# Reading a nanobody interface through its mutants

The target is a DUF3846 domain-containing protein from Muribaculaceae.

Target sequence: MKLLPDKAYLIKENGEICQIKPGNGTDFVLEEVQWYVAGFIEVVRLNNQQIMIVDEEGKFNKGHNVFATAIADLNNAIRGNDYIAGDAVICPSAMFR

Starting nanobody, numbered sequentially along the chain: EVQLLESGGGEVQPGGSLRLSCAASGFTVVSYYMHWYRQAPGKQREWVSTIANSGGINYAESVKGRFTISRDNAKNTLYLQMSSLRAEDTAVYYCARLDLDGVITVVWGQGTLVTVKP

Structure prediction before any mutation:
Amino acid sequence: MKLLPDKAYLIKENGEICQIKPGNGTDFVLEEVQWYVAGFIEVVRLNNQQIMIVDEEGKFNKGHNVFATAIADLNNAIRGNDYIAGDAVICPSAMFR
Amino acid sequence: EVQLLESGGGEVQPGGSLRLSCAASGFTVVSYYMHWYRQAPGKQREWVSTIANSGGINYAESVKGRFTISRDNAKNTLYLQMSSLRAEDTAVYYCARLDLDGVITVVWGQGTLVTVKP
């Protein structure tokens, strides 16, 4: 499966990756992304075009998301000993303001 | 074409050992993040272990000290050495390649069944 940079994806803790789309067709609303990550959000900037949206408290009650962590680490978006927990959303920055 | 084929699953008694293999074709295993996941009946798939292209190794807490991930460059094969097996280790085991260069891609194997029975 290829993850296209202009599309949005849900990176599940179990290694499943699903393409997702904003309900309004253009951009995610806050409640939508809170539903995907099952919590209040933190935005991690991956690069000039893409962000990752994660549960800001996911480390307290969710498991290590190895795929999301590897993606964030490769983009130098997290510290070397940091990690992503829970399900994560990757999308163009324009899809979440 | 990139393909992954798991083997080495079977029945084993608690406390026993098995070695799983993941034969890779179409790429060089040492150049990629390689992973083991497993899925027990009625449960969601869960991460087991990762070996990074740099050689860095991580394990899920539930398998630390019992499972060892490794690779053999000459055979282009990823391994999972499992020991001190327990009933809760019963699952289909999958290998996966995560490619982060350019467009992100994931490739999964078809799985091999491990059954731990008393």
């Amino acid at each position: 499966m290829k993850l296209l940079p202009d599309k949005a994806y849900l990176i599940k803790e179990n290694g499943e990756i699903c393409q997702i789309k904003p309900g309004n067709g253009t951009d995610f609303v806050l409640e939508e992304v809170q539903w995907y990550v099952a919590g209040f959000i933190e935005v991690v900037r991956l690069n000039n075009q893409q962000i990752m949206i994660v549960d800001e408290e996911g480390k307290f009650n969710k498991g290590h998301n190895v795929f999301a962590t590897a993606i964030a680490d490769l983009n130098n978006a997290i510290r070397g000993n940091d990690y992503i927990a829970g399900d994560a959303v990757i999308c163009p920055s324009a899809m979440f303001r | 074409e990139v393909q992954l084929l798991e083997s080495g699953g079977g029945e084993v008694q608690p406390g026993g050992s098995l070695r799983l293999s993941c034969a890779a074709s179409g790429f060089t295993v040492v150049s990629y993040y390689m992973h083991w996941y497993r899925q027990a009946p009625g449960k969601q798939r869960e991460w087991v272990s990762t070996i990074a292209n740099s050689g860095g190794i991580n394990y899920a807490e539930s398998v630390k000290g019992r499972f060892t991930i490794s690779r053999d460059n000459a055979k282009n094969t990823l391994y999972l050495q499992m020991s001190s097996l327990r009933a809760e280790d019963t699952a289909v085991y999958y290998c996966a390649r995560l490619d982060l260069d350019g467009v992100i891609t994931v490739v999964w194997g078809q799985g091999t069944l491990v059954t731990v029975k008393p």

All structures and binding changes here are computer predictions, not laboratory measurements.

## 1. T50→G

What happens if the binder's CDR2 loses a side chain through T50→G? The substitution is predicted to be strongly deleterious, so the starting design remains the baseline. T50 only grazes target V66, yet the mutant cannot be placed reliably on the target. So light a contact hardly explains this; glycine may loosen the local backbone.

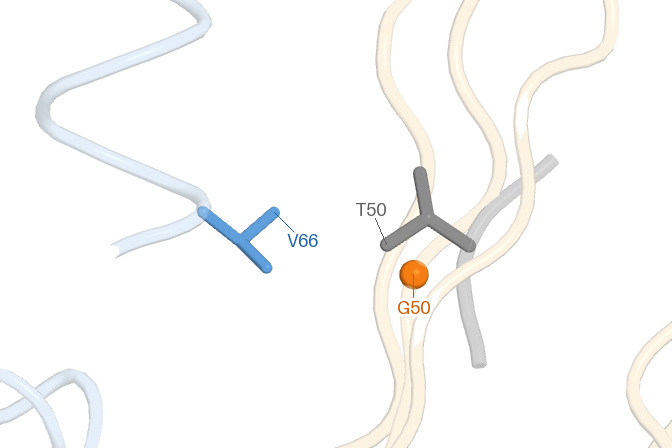
T50→G near target V66, with the old side chain in gray, the new residue in orange and the target's residues in blue. Here and below, any dashes link polar atoms that lie close in one sampled model; the text follows the consensus of the predictions, so the two can differ.

## 2. L98→V and V106→E

How does CDR3 take L98→V together with V106→E? This mutant is expected to be a weaker binder and is set aside. Both original residues rest against target F67, and V106 also forms a backbone hydrogen bond with target M1. The mutant has no dependable pose. Either a shorter side chain or a charge beside the aromatic ring could be responsible.

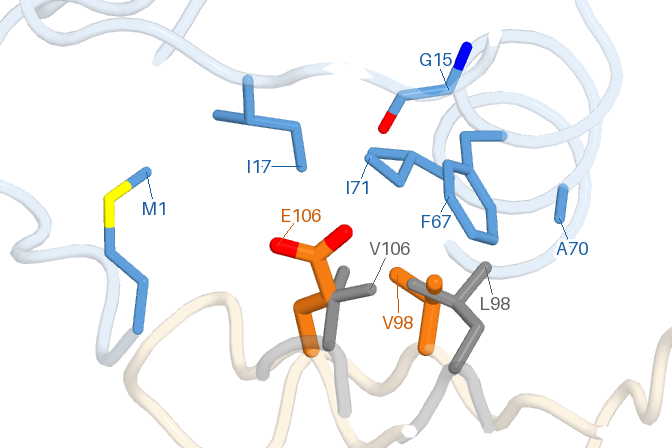
L98→V and V106→E with target M1, I17, F67 and their neighbours.

## 3. H35→Y

What about exchanging one ring for another in CDR1, with H35→Y? It is predicted to boost binding greatly, and the mutant becomes the baseline. Histidine meets only target F67, whereas tyrosine reaches V66 too. The larger ring probably covers this nonpolar stretch of helix more completely.

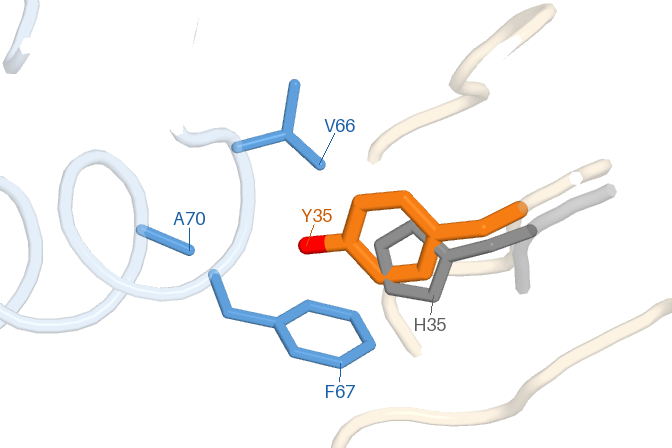
H35→Y beside target V66, F67 and A70.

## 4. L98→V and V106→I

Suppose L98→V is paired with V106→I: what follows? Predicted binding falls sharply, and the baseline stands. Binder L98 lay against target F67, and V106 against I17 and F67, but the mutant's placement is uncertain. Both mutants carrying V98 lack a reliable pose, which casts suspicion on the shorter side chain without isolating it.

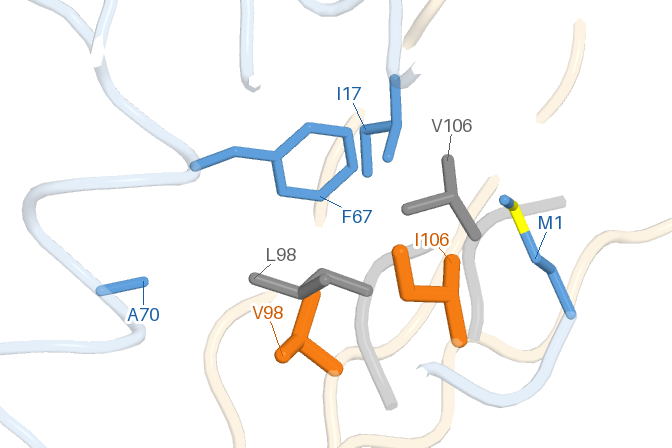
L98→V and V106→I among target M1, I17, F67 and A70.

## 5. Y35→H and V106→I

And if V106→I comes with Y35→H instead? The pair is predicted to be highly deleterious and is dropped. I106 keeps valine's hydrogen bond to target M1 and its contacts with I17 and F67, while H35 gives up target V66. Given mutant 3, the return to histidine is the likelier cause.

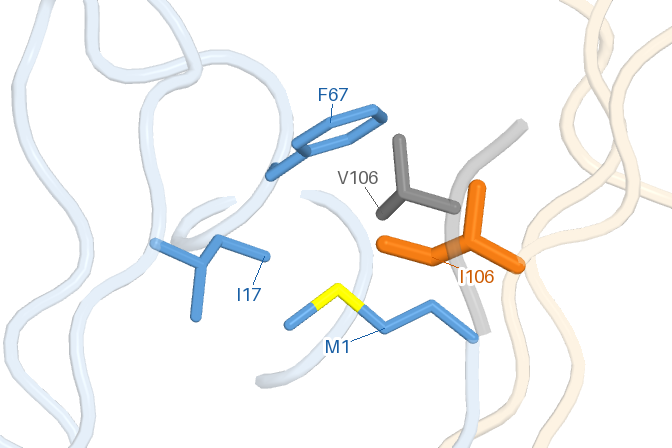
V106→I next to target M1, I17 and F67.

## 6. Y35→L

How does an aliphatic side chain compare, in Y35→L? A weaker binder is expected, so tyrosine stays. Leucine loses target F67 and only brushes V66. The binder shifts, and its framework Y37 leaves target N14, G15 and F67. Hydrophobicity alone seems insufficient here without the reach of tyrosine's flat ring.

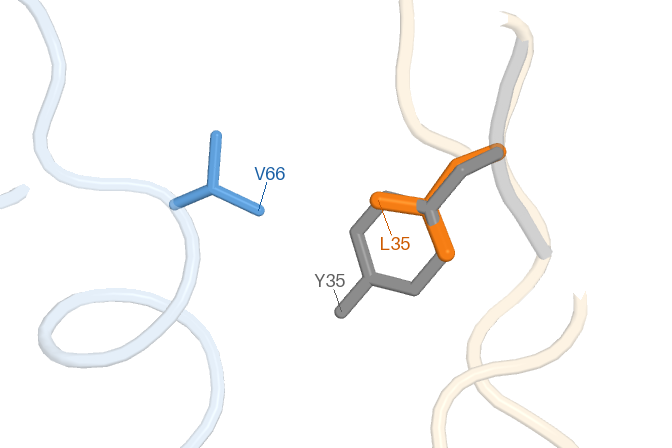
Y35→L near target V66, with the old binder laid onto the new pose.

## 7. T105→I

What does T105→I do in CDR3? It is predicted to diminish binding and is not kept. Either residue contacts target K2, but elsewhere binder L100 loses target A70 and I71, while Y33 gains L74. Threonine's small, polar side chain may be the better neighbour for a charged lysine.

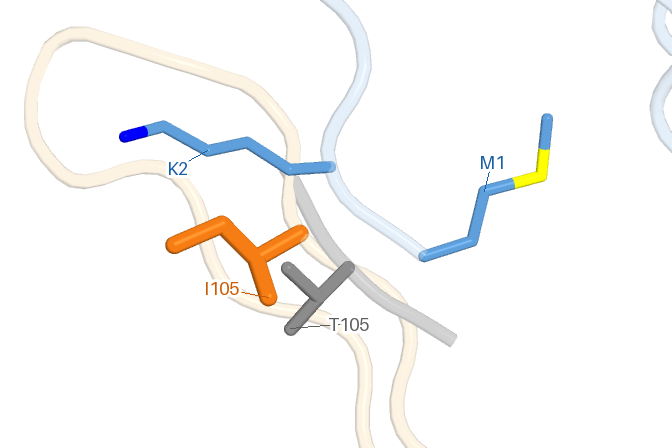
T105→I alongside target M1 and K2.

## 8. T105→F

What would an aromatic ring do there, with T105→F? This too is predicted to be deleterious, leaving the baseline unchanged. The contact with target K2 persists, so the contacts offer no explanation. Both replacements are larger and less polar than threonine, which suggests that this site does not reward greasy bulk.

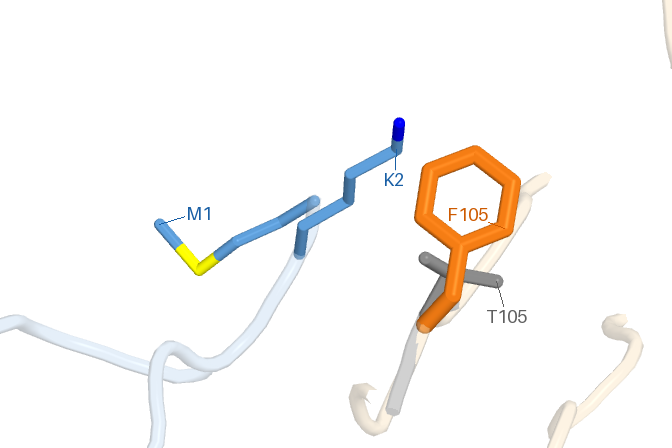
T105→F alongside target M1 and K2.

## 9. I104→L

Does it matter where a side chain branches, as in I104→L? The mutant is expected to be a much weaker binder, and isoleucine is retained. Both isomers form a backbone hydrogen bond with target L3 and nestle against L3 and I71. Nearby, however, binder L98 trades target F67 for A70 and I71, and L100 loses A70. Isoleucine's β-branch may hold CDR3 in a more suitable shape.

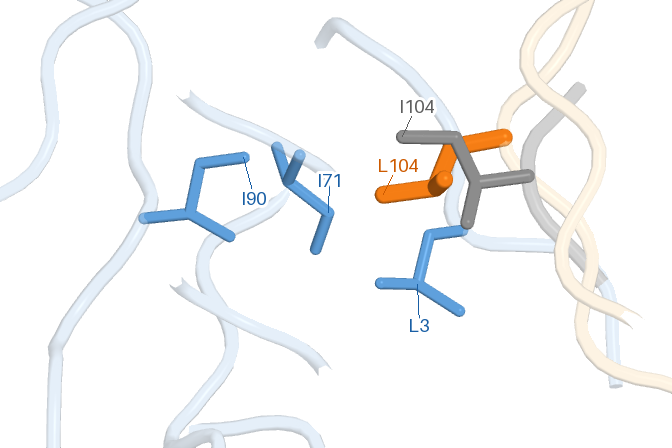
I104→L with target L3, I71 and I90.

## 10. V29→G and L100→I

What comes of combining V29→G in CDR1 with L100→I in CDR3? The pair is predicted to be strongly beneficial and gives the new baseline. Position 29 has no lasting target contact before or after. L100 touched target A70, I71 and L74, whereas I100 keeps only L74. Meanwhile binder Y33 gains target D73 and L74, and Y35 gains a hydrogen bond to the backbone of target V66. CDR1 may therefore sit better on the helix, though neither substitution can be credited alone.

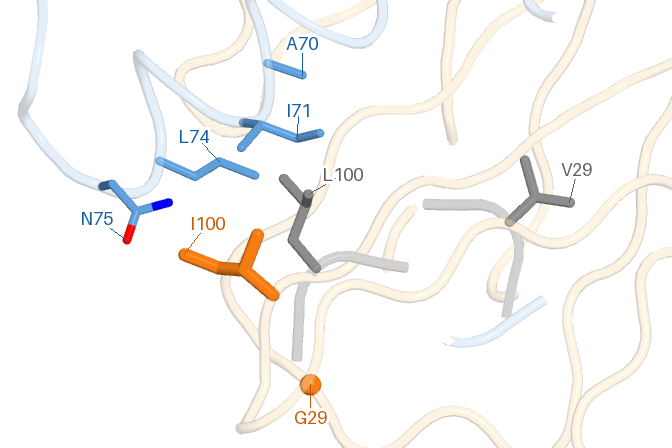
V29→G and L100→I, shown with target A70, I71, L74 and N75.

## 11. Y33→V

How does the smaller side chain of Y33→V fare in CDR1? It is predicted to diminish binding, so Y33 remains. Tyrosine spans target A70, D73 and L74 and hydrogen-bonds to D73. Valine reaches only A70, and binder L98 loses its own contact with that residue. Both the ring's length and its polar tip probably matter.

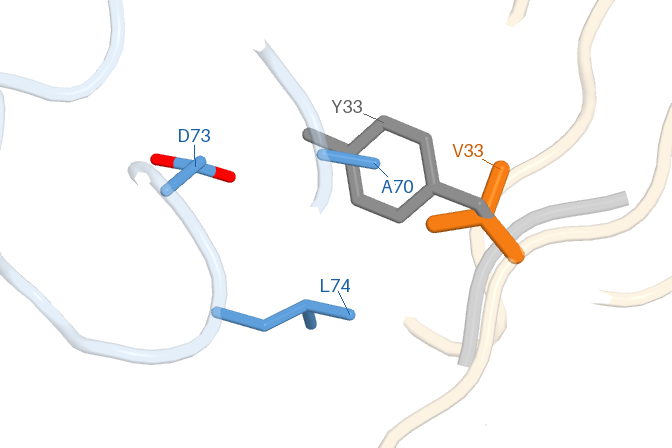
Y33→V facing target A70, D73 and L74.

## 12. D99→Y

What if an acid in CDR3 becomes aromatic, through D99→Y? The mutant is expected to be a stronger binder and takes over as the baseline. Aspartate had no steady partner on the target. Tyrosine just skims target L74, and binder T105 picks up target K2 again. These modest changes suggest a partly indirect effect, perhaps through loop shape or the removal of a charge.

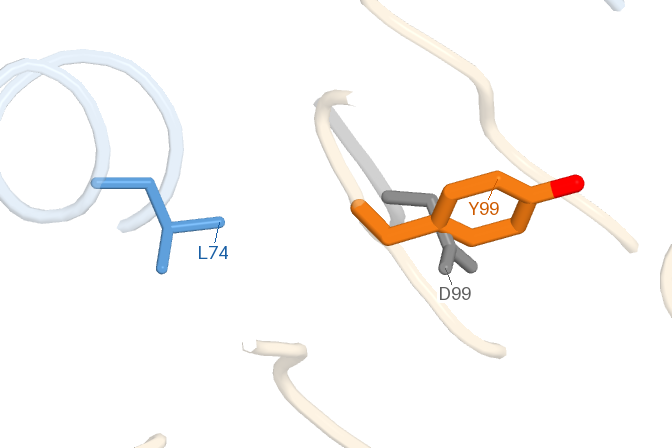
D99→Y near target L74.

## 13. Y35→H and I100→S

Where do Y35→H and I100→S lead together? They are predicted to diminish binding severely, and neither is carried forward. H35 still meets target F67 but loses both the packing and the hydrogen bond with V66. S100 scarcely reaches target L74. Each substitution plausibly leaves part of the helix's nonpolar face less well covered.

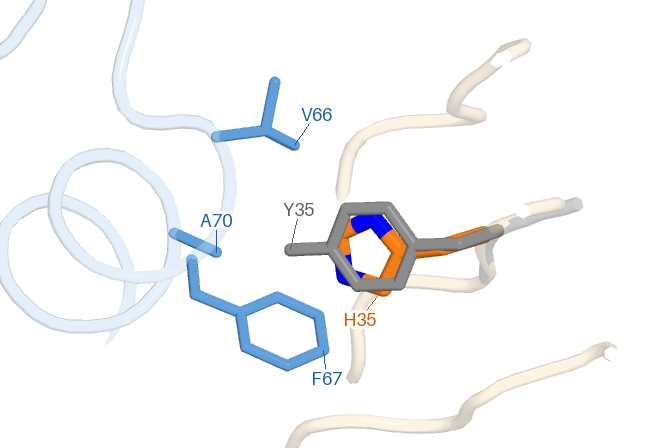
Y35→H beside target V66, F67 and A70.

## 14. L98→W and V103→Q

How does the interface respond to L98→W with V103→Q? The predicted effect is strongly deleterious, and the baseline holds. W98 keeps target F67 and I71, loses A70 and adds L3 and I17, while Q103 adds target P5 to K2. Binder V106, however, loses both I17 and F67. Tryptophan may win its contacts by crowding out this neighbour, although glutamine could share the blame.

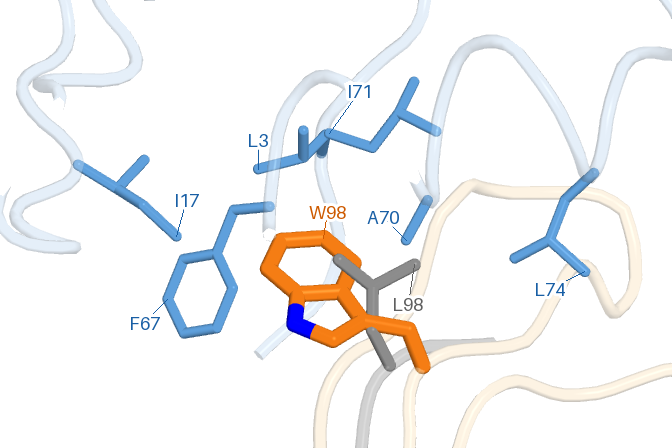
L98→W amid target L3, I17, F67, A70, I71 and L74.

## 15. Y35→H and I100→L

What if Y35→H is accompanied by I100→L? Weaker binding is expected, so the mutant is passed over. H35 again loses target V66, while L100 maintains contact with target L74. The decline is milder than in mutant 13, which differs only by its serine at 100, suggesting that L74 prefers a nonpolar partner.

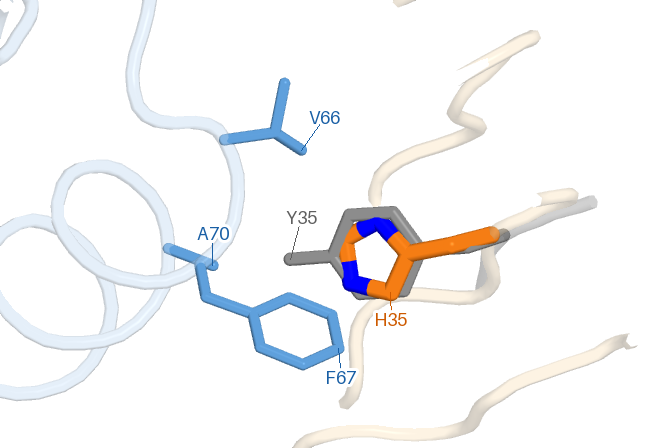
Y35→H with target V66, F67 and A70.

## 16. N53→Y

What does a ring in CDR2 change, with N53→Y? The substitution is predicted to be roughly neutral, and N53 stays. Both side chains lie against target L74, and the larger one finds no additional partner.

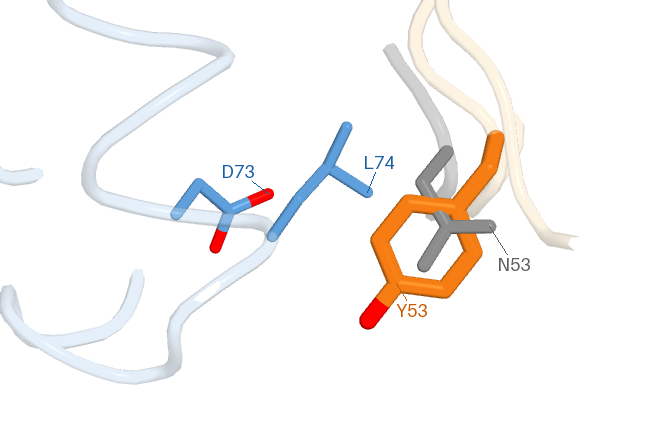
N53→Y near target D73 and L74.

## The best design and what the target wants

Mutant 12 is the best overall. It carries V29→G, H35→Y, D99→Y and L100→I, has a confidently modelled interface, and is expected to be a much stronger binder than the start.

Final sequence: EVQLLESGGGEVQPGGSLRLSCAASGFTGVSYYMYWYRQAPGKQREWVSTIANSGGINYAESVKGRFTISRDNAKNTLYLQMSSLRAEDTAVYYCARLYIDGVITVVWGQGTLVTVKP

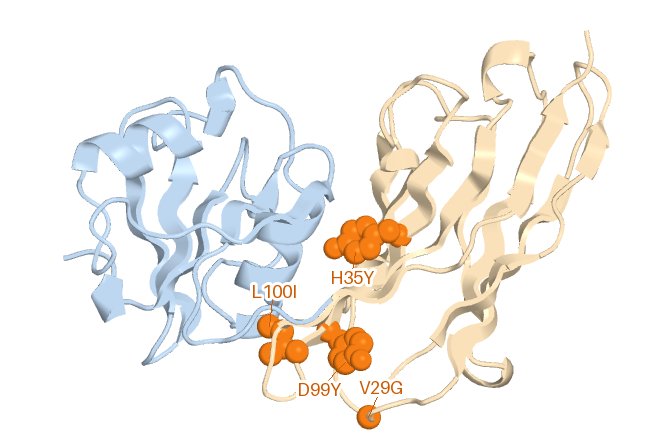
The final complex, with the target pale blue, the binder pale orange and the side chains that differ from the start as orange spheres.

The predictions favor a binder that covers the target's largely nonpolar helix face from V66 to L74. Tyrosines at binder positions 33 and 35 combine packing with hydrogen bonds, to target D73 and the V66 backbone respectively. Binder L98 fits against target F67, A70 and I71, and a nonpolar residue at 100 meets L74, best as isoleucine in the company of G29. Tyrosine is preferred to aspartate at 99. Framework Y37, W47 and W108 complete the cover of target V66 and F67.

The predictions also favor keeping CDR3 along the target's N-terminus, where binder I104 and V106 form backbone hydrogen bonds with L3 and M1, and the small, polar T105 lies beside K2. They argue against glycine at binder position 50, smaller residues at 33 or 35, leucine at 104 and hydrophobic bulk at 105. Resizing L98 or replacing V106 also looks unfavorable, though those changes are seen only in pairs.